A binder for the DinB-like domain-containing protein from Thermonema faces a mixed chemical problem. The site spans helices and loops where leucines, methionine and aromatic rings lie close to histidines, lysines and arginines, so covering its greasy surface also means accommodating polar and charged groups.

Target sequence: MSKQKAHWLQRLQSMNQELEAFLRNIEAYNEQELHFKPAEDAWSIAQVINHLVLGETGTMSYIQKKLSYGPPPELTLLHRLRGQLLKLMLSLPLKFKAPAVVSHLPEQPDVAALIEQWRNTRRQMEEFIKNMPEEYEHKALFKHPISGRMGMGEILSFWEEHLRHHIRQIKRIEQRLAAIASKT

Starting binder, a 66-residue minibinder: SNPVKKHLKTKEERKLYLKLFKEQDKLSKKSYSPKDPDYTEEERKFFKLVFGDLPEQQKEIIKQLE

All structures and binding changes here are computed predictions, not measurements. Each candidate is built on the baseline, the best design up to that point, and every substitution is in the binder.

## Candidate 1: position 27

Leu27Val is predicted to bind more tightly than the starting design. Both side chains rest against the target's Arg82 from the binder's second helix, but with valine, neighboring Ser28 gains a hydrogen bond to the backbone of target Ile146. The shorter side chain may let the helix settle against that loop. Val27 joins the baseline.

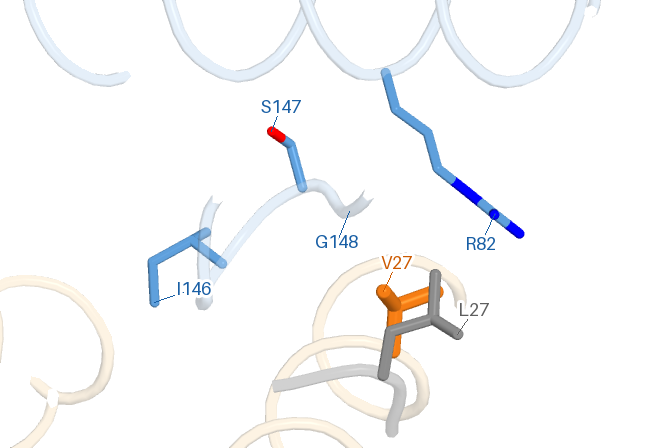
Leu27Val near target Arg82 and Ile146, with the old side chain gray, the new one orange and target residues blue. Each close-up shows one of several predicted models, with close polar atoms joined by dashes; the text goes by what most predictions agree on, which may be fewer bonds.

## Candidate 2: positions 17 and 27

The predicted effect of Tyr17Arg/Val27Leu on binding is strongly unfavorable. No reliable bound arrangement emerges, so the new contacts are unknown. Since the starting design accommodated Leu27, suspicion falls on placing a charged arginine where Tyr17 covered the target's Leu85 and Leu88. Neither change is kept.

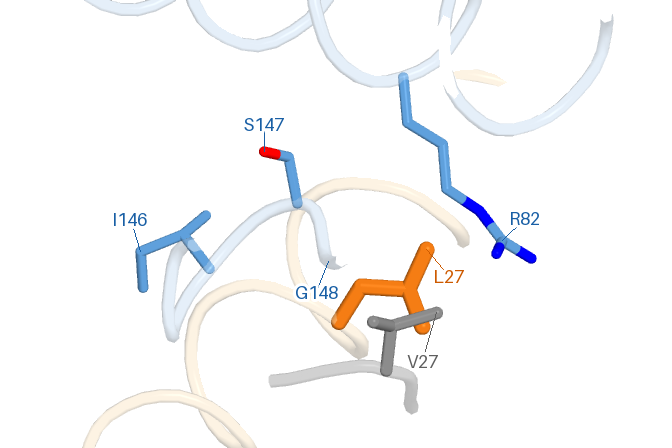
Val27Leu, overlaid on the earlier design's pose, near target Arg82 and Ile146.

## Candidate 3: positions 27 and 53

With Val27Leu/Asp53Ser, the binder is predicted to hold the target less firmly. Leucine still meets target Arg82, but the hydrogen bond from binder Ser28 disappears. Asp53 only grazed the target's Ala98 and Val101, and serine finds no lasting partner. Undoing Val27 could explain the decline, though Ser53 may contribute. The baseline stands.

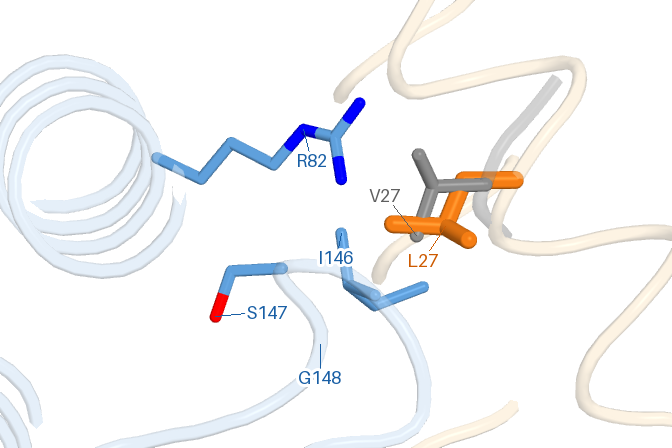
Val27Leu beside target Arg82, Ile146 and Ser147.

## Candidate 4: positions 43 and 55

Glu43Asp/Pro55Ala probably binds more tightly than the baseline, according to the prediction. Both sit in the third helix. The shorter acid stays against target Tyr62 while its salt bridge moves from Lys66 to Lys65, and alanine largely gives up proline's contact with target Ile146.

Nearby, binder Leu54 gains the target's Leu90 and Phe158. Binder Ser31 adds a hydrogen bond to target Lys143, while binder Asp38 loses one to target Lys66. Removing proline may relax the helix, but neither substitution can be credited alone. Both enter the baseline.

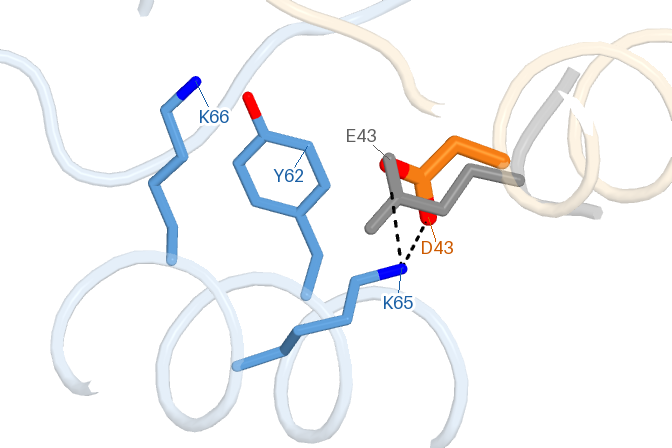
Glu43Asp with target Tyr62, Lys65 and Lys66.

## Candidate 5: positions 14 and 46

Arg14Gln/Phe46Tyr has no clear predicted effect on binding. Position 14 has no persistent target contact either way. Tyr46 stays against target Gly58 and trades packing on target Leu54 for a hydrogen bond to its backbone, perhaps an even exchange. The pair is set aside.

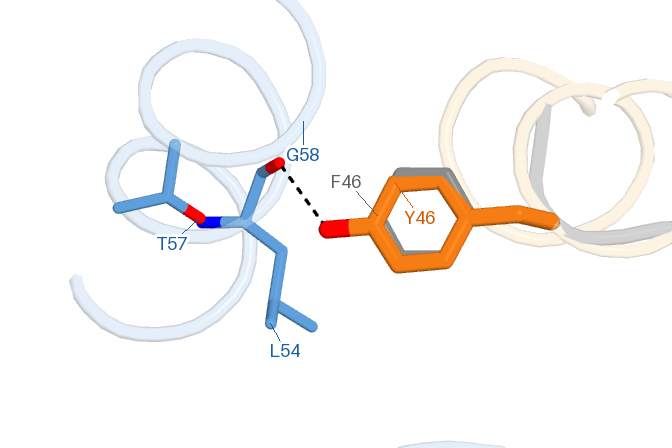
Phe46Tyr beside target Leu54 and Gly58.

## Candidate 6: position 51

With Phe51Tyr, the modelled grip is about as firm as before. The ring keeps the target's His144, Pro145, Phe158 and His162, exchanging Gly55 for His51, while binder Val50 loses its packing on target Leu54. This pocket appears to accept either aromatic ring, and Phe51 stays.

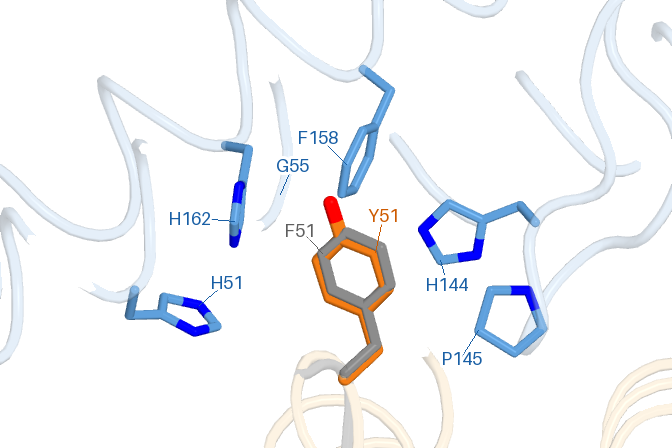
Phe51Tyr among target His51, His144, Pro145, Phe158 and His162.

## Candidate 7: positions 7 and 57

His7Phe/Gln57Glu is probably indistinguishable from the baseline in predicted binding. In the first helix, Phe7 adds target Pro93 to the existing Leu92 contact. Glu57 keeps the target's Leu94 and a hydrogen bond to His165, but loses Met89, whose backbone carbonyl can accept a hydrogen bond from an amide and not from a carboxylate. Neither is adopted.

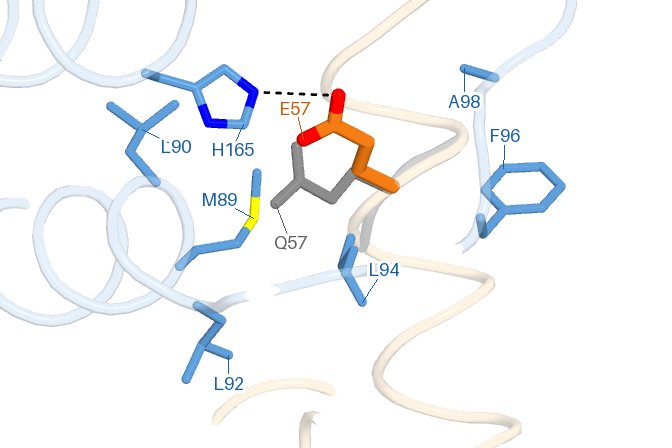
Gln57Glu near target Met89, Leu94 and His165.

## Candidate 8: position 46

The computed effect of Phe46Tyr alone is neutral. This time tyrosine keeps its packing on the target's Leu54 and Gly58 along with the backbone hydrogen bond, and binder Asp53 bonds to target His51 and His166. These polar contacts may only repay the cost of shedding water. Phe46 remains.

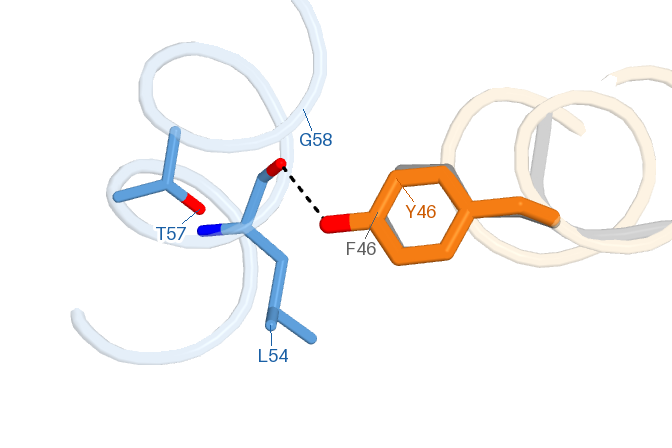
Phe46Tyr with target Leu54, Thr57 and Gly58.

## Candidate 9: position 21

With Phe21Leu, the binder is expected to hold the target less firmly. Phenylalanine spans the target's Leu85 and Met89 from the second helix, whereas leucine reaches only Leu85. Binder Leu54 also loses target Ile146, and new contacts from binder Tyr17 do not compensate. Greasiness without the ring's reach seems insufficient, so Phe21 stays.

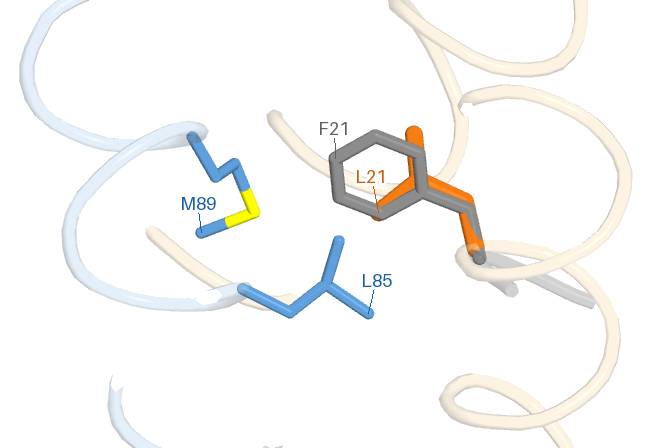
Phe21Leu facing target Leu85 and Met89.

## Candidate 10: positions 48 and 51

Lys48His/Phe51Tyr is predicted to bind much like the baseline. Neither residue at position 48 steadily engages the target, and Tyr51 again swaps target Gly55 for His51. Binder Ser31, Tyr32 and Val50 give up contacts at no evident cost. The baseline is unchanged.

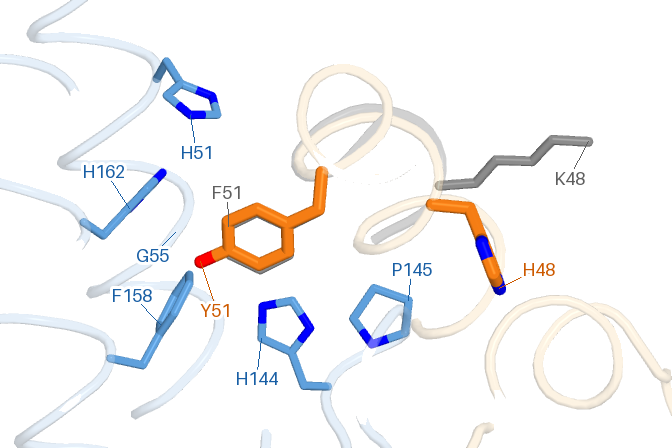
Phe51Tyr/Lys48His, with target His51, Pro145, Phe158 and His162.

## Candidate 11: positions 21 and 49

The predicted effect of Phe21His/Leu49Asn is strongly unfavorable. His21 loses target Met89 and only brushes Leu85, while binder Gln24 and Ser28 lose contacts with the target's Ser147 and Ile146. Asn49 meets target His104, as leucine did. Given Phe21Leu, a small polar ring on this greasy patch is the likelier cause, though it is not isolated. Both are dropped.

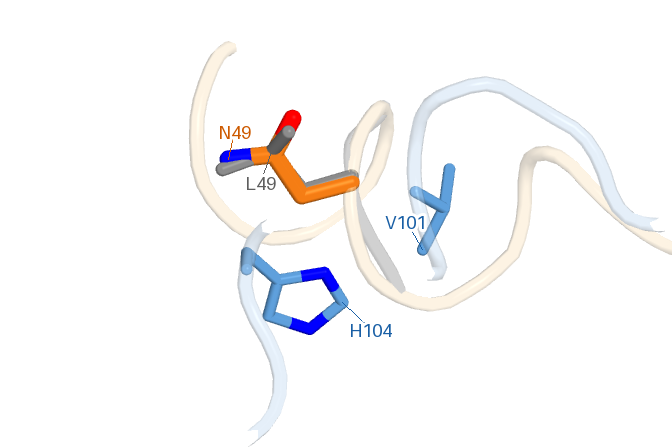
Leu49Asn near target Val101 and His104.

## Candidate 12: positions 51 and 57

With Phe51Tyr/Gln57Glu, the predicted hold is essentially unchanged. Tyr51 occupies the same histidine-lined pocket, and Glu57 again releases target Met89 while keeping Leu94 and His165. New packing of binder Glu60 on target Phe96 brings no net gain, and the pair is not kept.

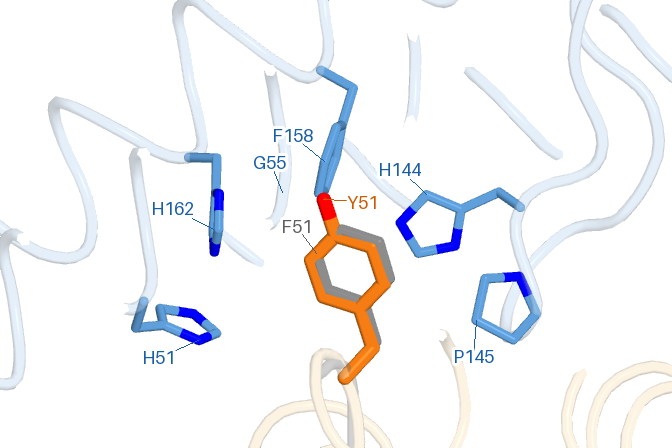
Phe51Tyr surrounded by target His51, His144, Phe158 and His162.

## Candidate 13: position 7

His7Phe alone probably matches the baseline in computed binding. The more hydrophobic ring touches target Leu88 as well as Leu92, while binder Gln57 loses its hydrogen bond to target His165. The changes may cancel, or both may matter little. His7 stays.

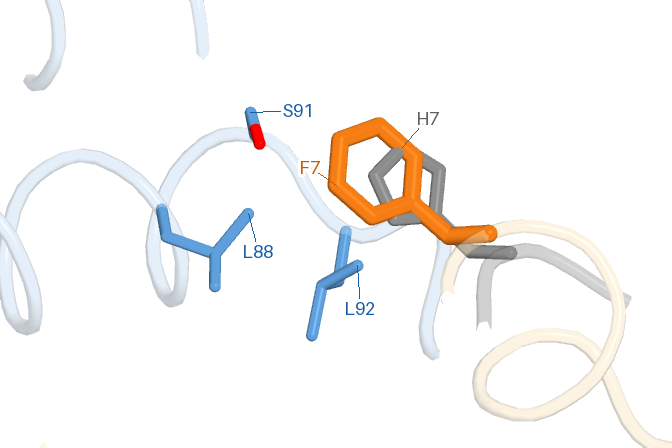
His7Phe beside target Leu88 and Leu92.

## Candidate 14: positions 7 and 46

The predicted effect of His7Phe/Phe46Tyr is negligible. Phe7 again covers the target's Leu88 and Leu92, and Tyr46 trades packing on target Leu54 for a bond to its backbone. These individually neutral substitutions offer nothing more together and are left out.

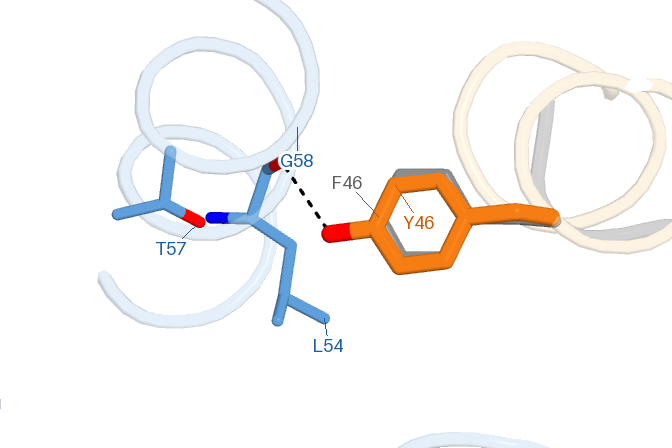
Phe46Tyr next to target Leu54 and Gly58.

## Candidate 15: position 57

With Gln57Glu alone, the binder is modelled to hold on just as firmly. Glutamate gives up target Met89 but retains Leu94 and His165, and binder Asp53 gains hydrogen bonds to target His51 and His166. The link from position 57 to Met89 looks dispensable, though the baseline keeps glutamine.

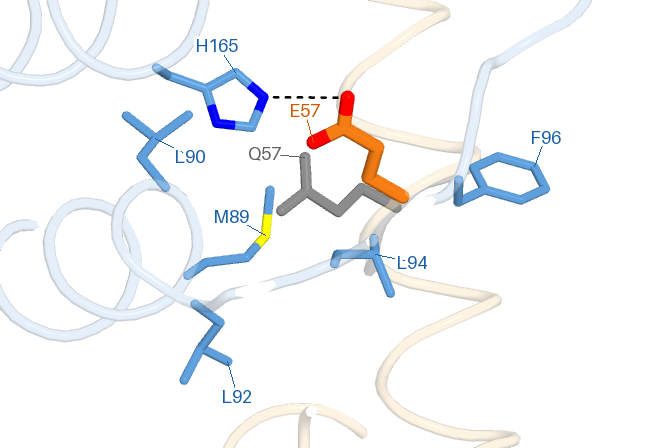
Gln57Glu among target Met89, Leu94 and His165.

## Candidate 16: position 58

Gln58Asn is probably level with the baseline in predicted binding. The shorter amide still reaches target Met89. Binder Ser28 loses its hydrogen bond to target Ile146 without a clear penalty, which cautions against crediting that bond alone for the benefit of Val27. Gln58 remains.

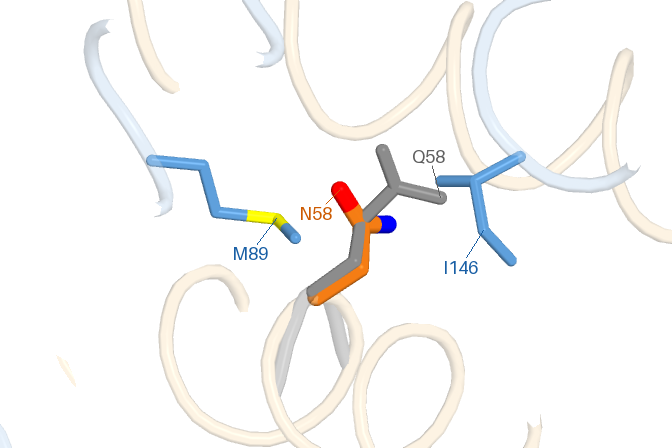
Gln58Asn near target Met89 and Ile146.

## Candidate 17: position 49

The computed effect of Leu49Glu is neutral. Glutamate keeps target His104, adds Val101 and hydrogen-bonds to Ser103. This position evidently tolerates a polar residue, which strengthens the case against His21 in candidate 11. Leu49 is retained.

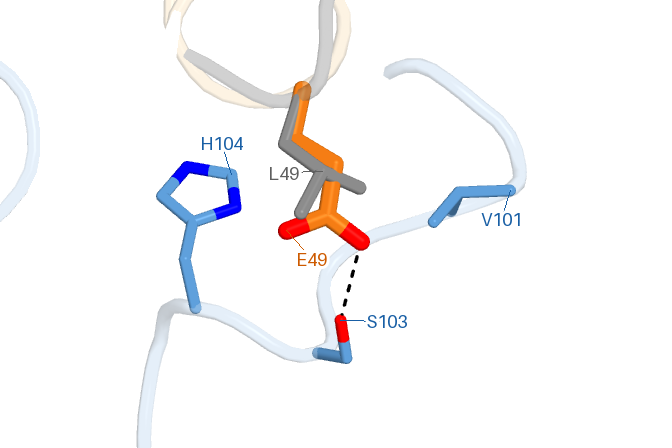
Leu49Glu with target Val101, Ser103 and His104.

## What this target asks of a binder

The best design is candidate 4, carrying Leu27Val/Glu43Asp/Pro55Ala. It has a confidently modelled interface and is predicted to bind more tightly than the start.

Final sequence: SNPVKKHLKTKEERKLYLKLFKEQDKVSKKSYSPKDPDYTEEDRKFFKLVFGDLAEQQKEIIKQLE

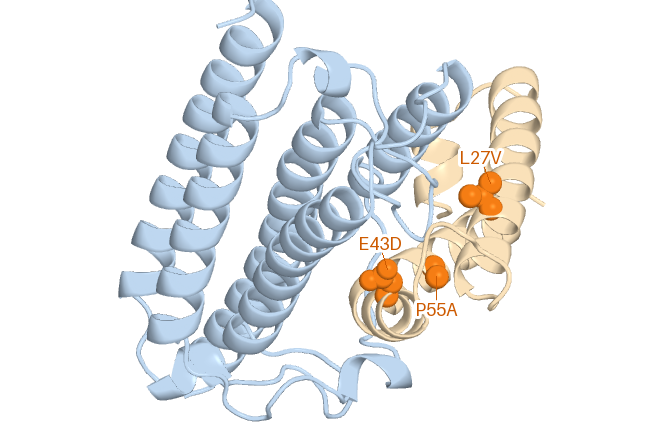
The final complex, with the target pale blue, the binder pale orange and side chains that differ from the start as orange spheres.

The predictions favor large aromatic side chains over the target's Leu85, Leu88 and Met89: phenylalanine at binder position 21 and, less certainly, tyrosine at 17. They prefer compact valine at 27 against target Arg82, and Asp43 together with Ala55, the acid pairing with target Lys65.

Binder positions 46 and 51 pack into the target equally well as phenylalanine or tyrosine. Binder Phe47, Leu54 and Ile61 supply further hydrophobic contact, and Asp36 and Asp38 pair with the target's Lys143 and Arg149, though none of these was varied. Positions 7, 49, 57 and 58 tolerate alternatives, and extra hydrogen bonds or packing there bring no predicted gain.

The changes to avoid, on these predictions, are shrinking the ring at 21, restoring leucine at 27 and, probably, placing polar or charged groups from 17 or 21 against the target's greasy helix.